The target was a DUF1659 domain-containing protein from Carnobacteriaceae: MNKEWQEASVELYFNDFENEKEVKQNFPNLKADASPETIGAFQQAVAGLVTYPASHALVVEKYRLVQA

The starting design was an 81-residue helical minibinder: IEEERRGVEKLRGILERLQALGRDNPLSPAELQIKIQKLRPGIFLLNLIIDSSASPEAREAYKDLKAEVEESLAEAEAEAQ

Backbone model:
């Protein structure tokens, strides 16, 4: 079995302190080699559009397992 | 429901609403500055999405949206003069 990269996405998390909950924004189709700087830039840009303070970010990668 | 969880579709909705501000009623100077301040990060985010996307079809769609938003920003900046 070989592991082949399939796709990535970034999930940005923000705090809604007034309602005591998290707000999530998902950006699919991320390139395989996206840098931490790119992820930080995503979160900073979204923070400029929303009223919630930034919390953290996750990079989600999917791999396909295929026969060698 | 899935549109609410997709940052790109939420971004499109936010930017479309921002572009619509001032169409029916003139914006105050403060409201116009807020519009400008929101459109700029939107363009920056669209650039990041375009540069980061693995999908050629998605990149073309985002370039079209970016062009619309850039035109709206230029109009708002000219109005603020």
């Amino acid at each position: 079995m070989n592991k082949e990269w399939q796709e990535a996405s970034v999930e940005l998390y923000f705090n809604d302190f007034e309602n005591e909950k998290e707000v999530k924004q998902n950006f699919p189709n991320l390139k395989a080699d996206a840098s931490p700087e790119t992820i930080g830039a995503f979160q900073q840009a979204v923070a400029g559009l929303v009223t919630y303070p930034a919390s953290h970010a996750l990079v989600v990668e999917k791999y396909r397992l295929v026969q060698a | 429901i899935e549109e609410e969880r997709r940052g790109v579709e939420k971004l499109r909705g936010i930017l479309e609403r921002l572009q619509a501000l001032g169409r029916d009623n003139p914006l105050s100077p403060a409201e116009l500055q807020i519009k400008i301040q929101k459109l700029r990060p939107g363009i920056f985010l669209l650039n990041l999405i375009i540069d980061s996307s693995a999908s050629p079809e998605a990149r073309e769609a985002y370039k079209d949206l970016k062009a619309e938003v850039e035109e709206s920003l230029a109009e708002a900046e000219a109005e603020a003069q």

The site lay between a strand and a helix of the target. The strand carried Gln25, Phe27 and Pro28, and led through a loop containing Asn29, Leu30 and Lys31 to a largely hydrophobic helical face of Thr38, Phe42, Ala45, Val46 and Leu49.

All structures and changes in binding were predicted, not measured. Each variant was built from, and compared with, the best design so far, called the reference. Mutations always refer to the binder.

## Variant 1: positions 11, 42, 48 and 49

The variant with leucine 11 to phenylalanine, glycine 42 to arginine, leucine 48 to lysine and isoleucine 49 to glutamine was one to drop, with weaker predicted binding. Neither it nor the start could be placed reliably on the target, so contacts offered no explanation. Making two hydrophobic positions on binder helix 2 polar may have cost packing surface.

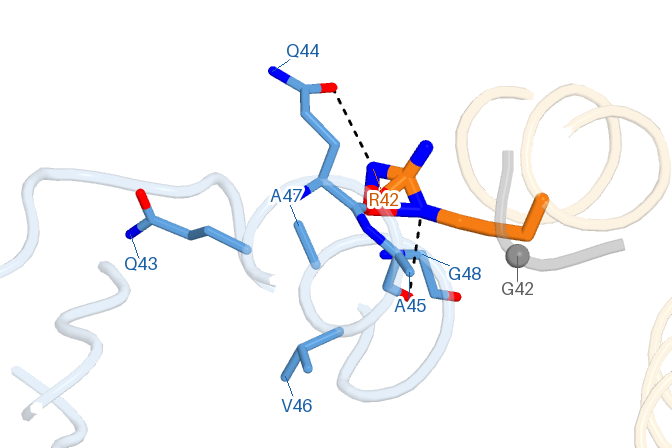
Glycine 42 to arginine near target residues Gln43 to Gly48, with the old binder laid onto the new pose (old residue gray, new orange, target blue). Only one of the repeated predictions is pictured each time, with dashes for its possible hydrogen bonds; some don't hold up in repeat predictions, and the text doesn't count them.

## Variant 2: positions 7, 11, 48 and 54

The binder with glycine 7 to glutamine, leucine 11 to tyrosine, leucine 48 to arginine and alanine 54 to isoleucine underperformed the reference in predicted binding. Its placement was again uncertain. Like variant 1, it put an aromatic ring at 11 and a positive charge at 48, but neither change was isolated.

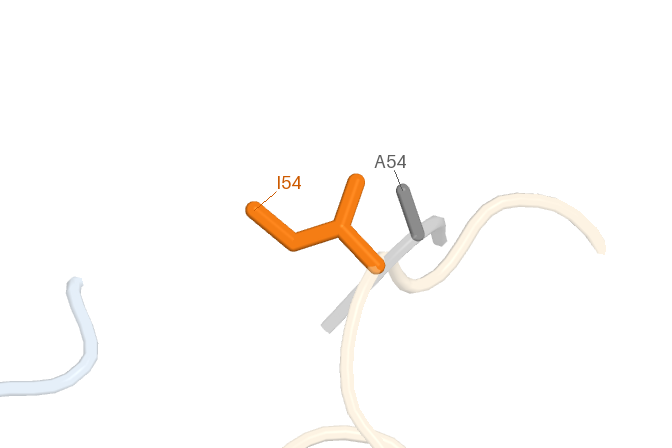
Alanine 54 to isoleucine, with the old binder laid onto the new pose and no target residue close enough to draw.

## Variant 3: positions 11, 42, 51 and 54

After leucine 11 to isoleucine, glycine 42 to lysine, aspartate 51 to serine and alanine 54 to glutamate, predicted binding deteriorated. With mutations spread over two helices and a loop, and no dependable model of the complex, the cause could not be assigned.

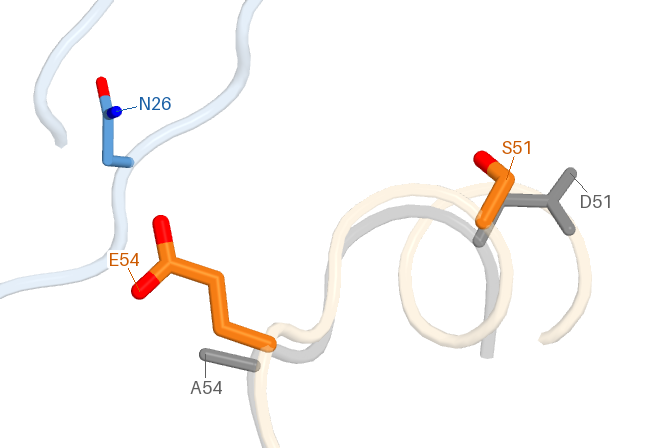
Alanine 54 to glutamate and aspartate 51 to serine, with target Asn26 and the old binder laid onto the new pose.

## Variant 4: positions 10 and 45

Modeled next were lysine 10 to serine and leucine 45 to valine, which appeared to leave binding unaffected. Shortening these side chains on helices 1 and 2 had no evident net cost, but the binder's placement remained unresolved.

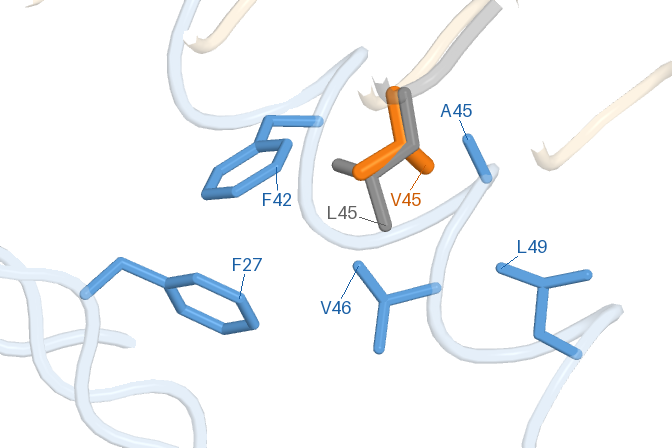
Leucine 45 to valine, with target Phe27, Phe42, Ala45, Val46 and Leu49.

## Variant 5: position 49

For the isoleucine 49 to asparagine variant, the interface was predicted to bind worse. No contacts could be trusted, but this mutation stood alone. Asparagine is short, polar and a poor helix former, so it may have removed useful nonpolar surface or unsettled helix 2.

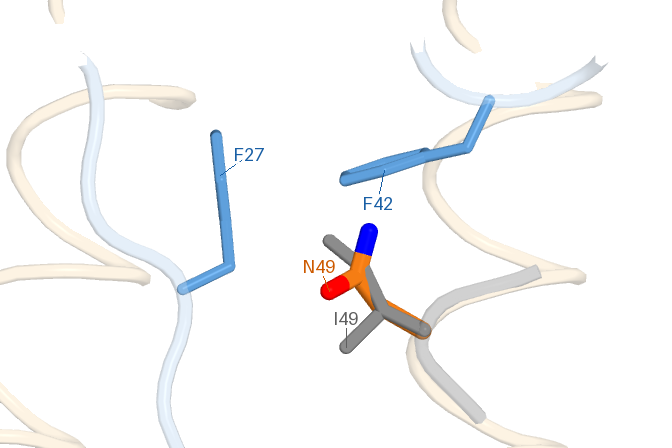
Isoleucine 49 to asparagine, with target Phe27 and Phe42.

## Variant 6: positions 6 and 48

The mutant with arginine 6 to serine and leucine 48 to phenylalanine honestly looked like a wash in the prediction. Position 48 stayed hydrophobic, unlike in variants 1 and 2, which might explain the tolerance, although the complex was too uncertain to check. The start remained the reference.

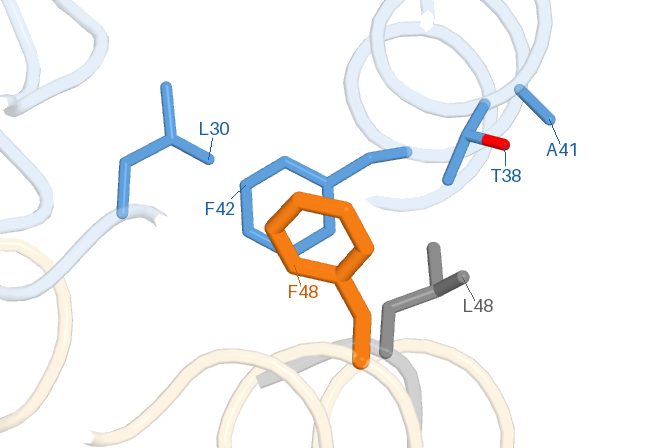
Leucine 48 to phenylalanine, with target Leu30, Thr38, Ala41 and Phe42.

## Variant 7: positions 7 and 52

The glycine 7 to alanine and serine 52 to isoleucine variant was a keeper, predicted to bind far better. The binder now had a defined position. Its Ala7, on helix 1, rested against target Phe27. Its Ile52, at the end of helix 2, nestled among target Leu30, Ala34 and Thr38 and made a main-chain hydrogen bond with target Lys31.

Isoleucine plausibly filled a nonpolar corner that serine could not, while alanine may have steadied helix 1. Their shares could not be separated, and both entered the new reference.

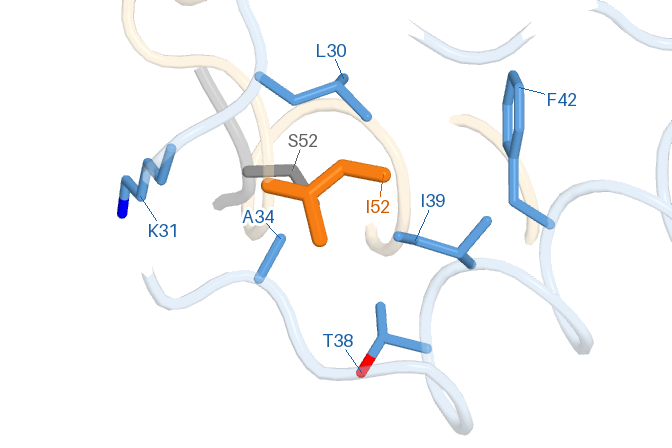
Serine 52 to isoleucine, with target Leu30, Lys31, Ala34 and Thr38.

## Variant 8: position 45

The binder with leucine 45 to alanine matched the reference in predicted binding and was not kept. Leucine had touched target Phe42, Ala45 and Val46, and alanine lost only Val46. Binder Leu15 meanwhile met target Leu49. The larger side chain seemed dispensable, consistent with the valine in variant 4.

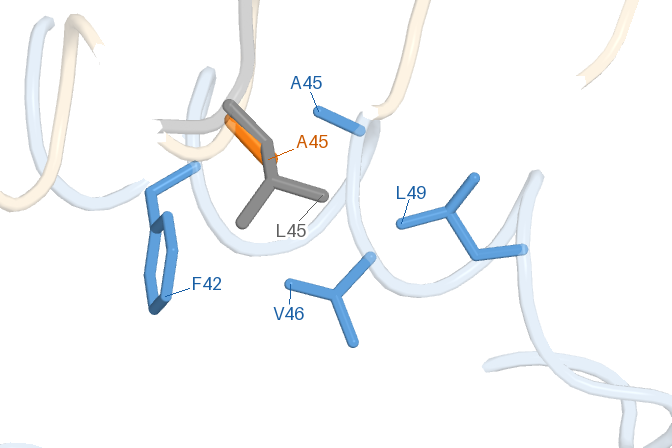
Leucine 45 to alanine, with target Phe42, Ala45, Val46 and Leu49.

## Variant 9: position 49

After isoleucine 49 to arginine, computed binding remained comparable, and the reference stood. Arginine kept isoleucine's contact with target Phe42, reached Phe27 and hydrogen-bonded to the backbone of Pro28, while other contacts came and went. Its long aliphatic stem probably supplied packing that asparagine could not, though the two were tried in different backgrounds.

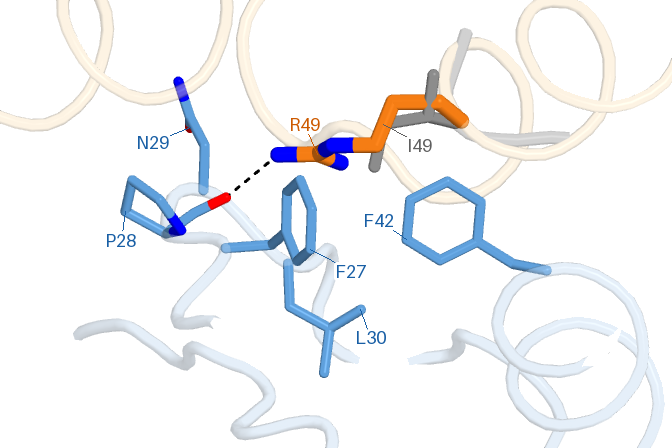
Isoleucine 49 to arginine, with target Phe27, Pro28 and Phe42.

## Variant 10: positions 32, 38, 45 and 60

This model combined leucine 32 to glutamine, lysine 38 to arginine, leucine 45 to alanine and glutamate 60 to glutamine, and predicted binding appeared unaffected. Positions 32 and 60 made no lasting target contact before or after, and alanine at 45 behaved as in variant 8. Arginine hydrogen-bonded to the backbone of target Leu49, a residue the lysine had only grazed. Such bonds often earn little because they replace bonds to water. Nothing was carried forward.

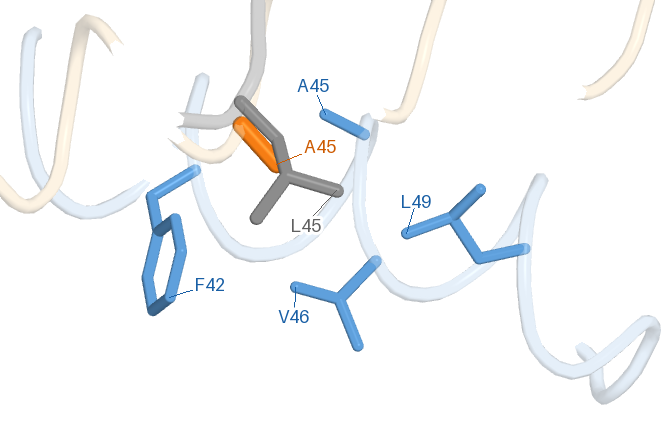
Leucine 45 to alanine beside target Phe42, Ala45, Val46 and Leu49.

## Variant 11: position 10

For the lysine 10 to phenylalanine variant, the interface was predicted to bind better, making it the new reference. Lysine had hydrogen-bonded to target Gln25, whereas the ring lay against target Gln25, Phe27, Val46 and Val50, bridging the strand and the end of the helix. Binder Leu18, Phe44 and Ile49 also picked up contacts with target Leu49, Ala45 and Phe27, respectively. Burying this nonpolar surface was apparently worth more than the lost hydrogen bond.

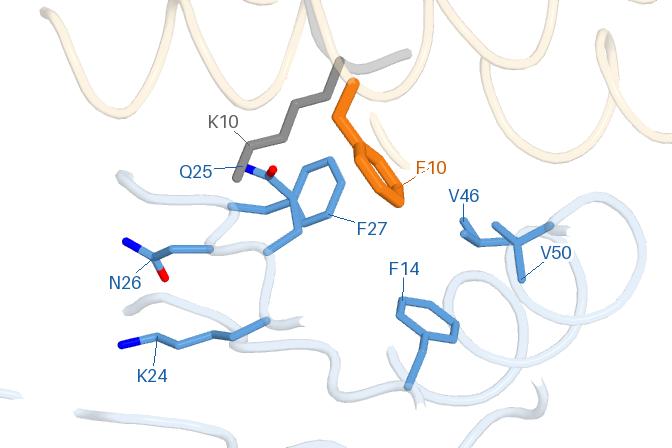
Lysine 10 to phenylalanine, with target Phe14, Gln25, Phe27, Val46 and Val50.

## Variant 12: positions 1, 41, 42 and 45

The mutant with isoleucine 1 to serine, proline 41 to leucine, glycine 42 to leucine and leucine 45 to alanine looked like a large improvement in predicted binding. All four mutations passed into the reference.

The proline and glycine had only brushed target Leu49. Both new leucines packed against it, and the one at 41 also covered target Ala45 and Gly48. Binder Lys38 now leaned on target Leu49 and hydrogen-bonded to the Gly48 backbone. Position 45 retained only target Phe42, position 1 stayed out of the interface, and helix 1 shed some contacts.

Proline and glycine both disfavor helices, so replacing them may have regularized helix 2 as well as adding packing. No single mutation could be credited.

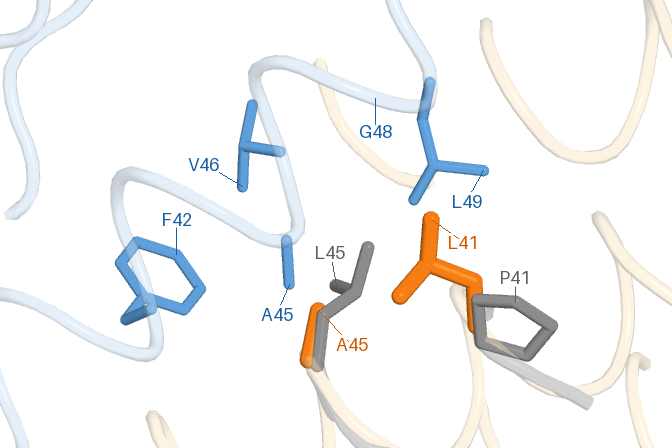
Leucine 45 to alanine and proline 41 to leucine, with target Phe42, Ala45, Gly48 and Leu49.

## Variant 13: positions 41 and 54

The leucine 41 to glutamine and alanine 54 to aspartate variant brought no predicted gain or loss and was set aside. Glutamine gave up target Gly48, but still lay against Ala45 and Leu49 and hydrogen-bonded to the Ala45 backbone. In the binder's loop, aspartate preserved the main-chain bond to target Asn29 and the contact with Lys31, adding Leu30. Both positions seemed to accept polar groups while most of their packing survived.

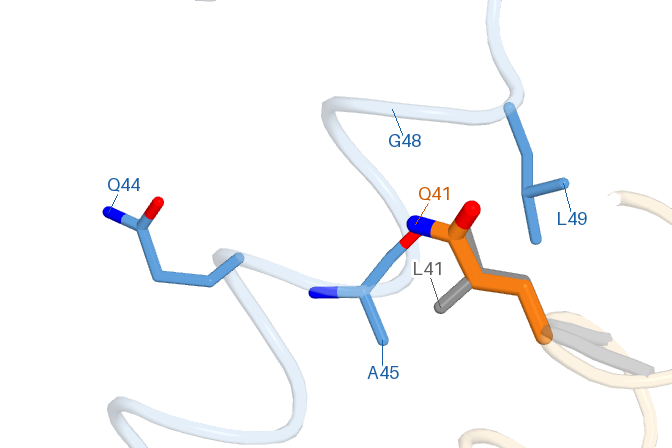
Leucine 41 to glutamine, with target Gln44, Ala45, Gly48 and Leu49.

## Variant 14: positions 6, 7, 14 and 51

The binder with arginine 6 to tyrosine, alanine 7 to isoleucine, isoleucine 14 to tryptophan and aspartate 51 to threonine fell far short of the reference in predicted binding. Position 6 still only skimmed target Gln25, and position 51 kept its backbone bond to target Lys31. Isoleucine at 7 touched target Gln25 as well as Phe27, and tryptophan touched target Val50 as well as Leu49.

However, despite some new contacts elsewhere, binder Phe10 and Leu11 both lost target Phe27, and binder Lys38 came off target Leu49. The added bulk may have propped helix 1 away from its seat.

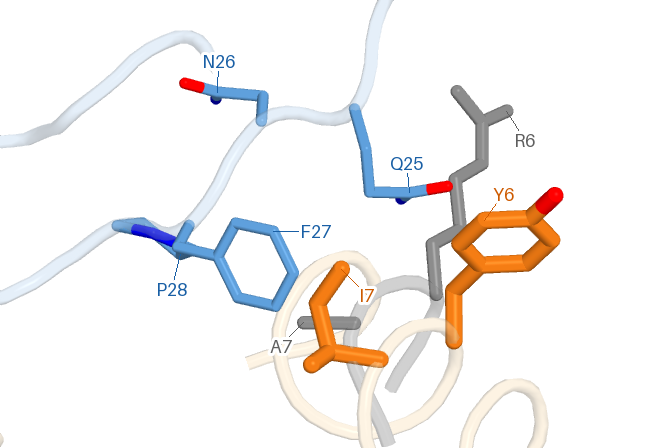
Alanine 7 to isoleucine and arginine 6 to tyrosine, with target Gln25, Asn26, Phe27 and Pro28.

## Variant 15: position 41

After leucine 41 to phenylalanine, predicted binding remained comparable, so leucine stayed. The ring covered target Ala45 and Leu49 but not Gly48, to which binder Lys38 also lost its hydrogen bond. With glutamine tolerated too, this position probably needed only a helix-compatible side chain long enough to lie across the target helix.

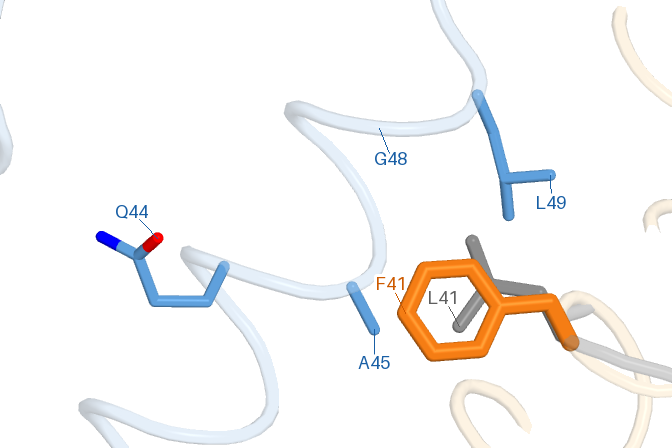
Leucine 41 to phenylalanine, with target Gln44, Ala45, Gly48 and Leu49.

## Variant 16: positions 6, 11, 45 and 54

Modeled here were arginine 6 to histidine, leucine 11 to tyrosine, alanine 45 to leucine and alanine 54 to tryptophan, which together appeared to impair binding severely. Position 6 remained marginal, leucine regained target Ala45, Val46 and Leu49, and tryptophan spread over target Asn29, Leu30 and Lys31 with the main-chain bond intact.

Yet binder positions 7, 10 and 11 all lost target Phe27, which now met binder Ile52 and Tyr62, and the new tyrosine scarcely reached target Phe42 and Val46. As in variant 14, disturbed packing of helix 1 seemed the likely cost, though the mutation responsible was not isolated.

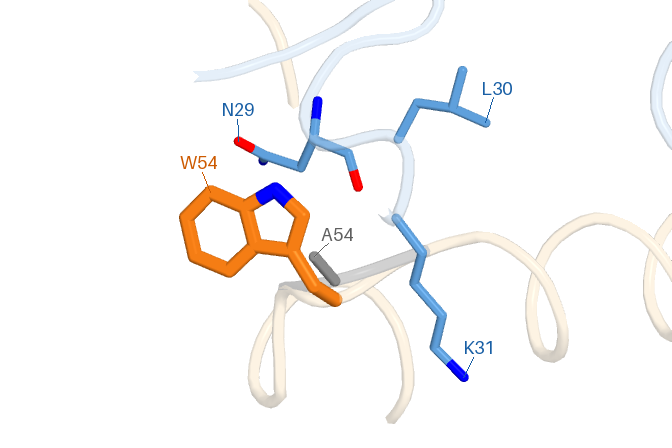
Alanine 54 to tryptophan, with target Asn29, Leu30 and Lys31.

## Variant 17: position 11

For the leucine 11 to alanine variant, the interface was predicted to bind no differently, and the reference was retained. Leucine had touched target Phe27, while alanine made no persistent contact. That contact was apparently expendable, so its loss alone was unlikely to explain variants 14 and 16.

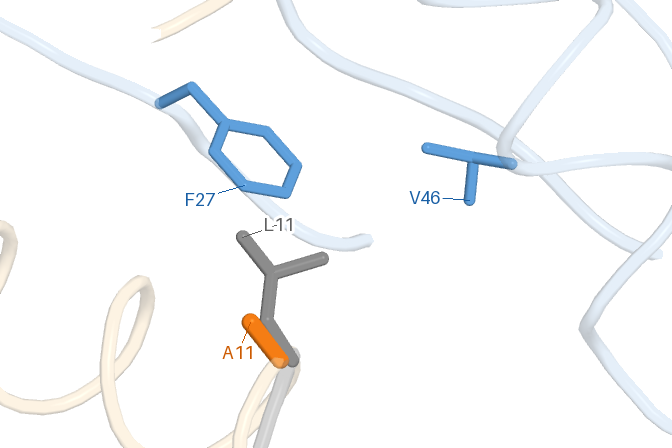
Leucine 11 to alanine, with target Phe27 and Val46.

## The final design and what the target wants

The best design was variant 12, predicted to bind far better than the start: SEEERRAVEFLRGILERLQALGRDNPLSPAELQIKIQKLRLLIFALNLIIDISASPEAREAYKDLKAEVEESLAEAEAEAQ

It carried Ser1, Ala7, Phe10, Leu41, Leu42, Ala45 and Ile52 in place of the starting residues, and its interface was modeled with confidence.

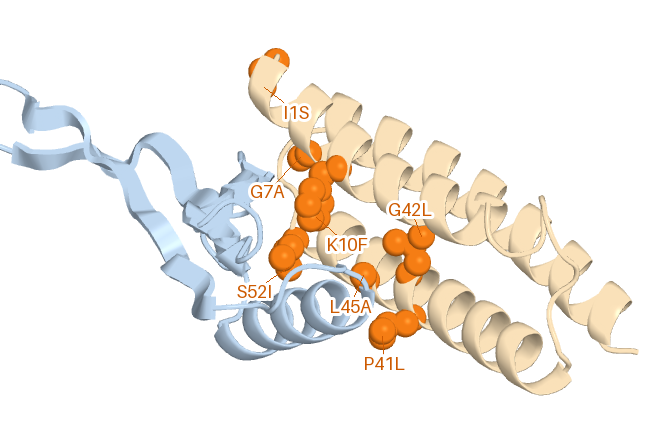
The final complex, with the target pale blue, the binder pale orange and side chains that differ from the start as orange spheres.

The predictions favored a hydrophobic face built from two binder helices. On helix 1, that meant a small residue at 7 against target Phe27 and an aromatic ring at 10 among target Phe14, Phe27, Val46 and Val50. Phenylalanine at 10 was the only gain traced to a single mutation.

On helix 2, they favored an aliphatic residue at 52 beside target Leu30, Ala34 and Thr38, nonpolar reach at 48 and 49 over target Phe42, and helix-forming residues at 41 and 42 over target Leu49. The binder's backbone at 51, 52 and 54 supplied hydrogen bonds to target Lys31 and Asn29. Alanine sufficed at binder positions 11 and 45.

The predictions argued against asparagine at binder position 49. More tentatively, because these changes came in groups, they disfavored a positive charge at 48, proline and glycine at 41 and 42, and extra bulk at 7, 11 or 14 that could part binder Phe10 from target Phe27.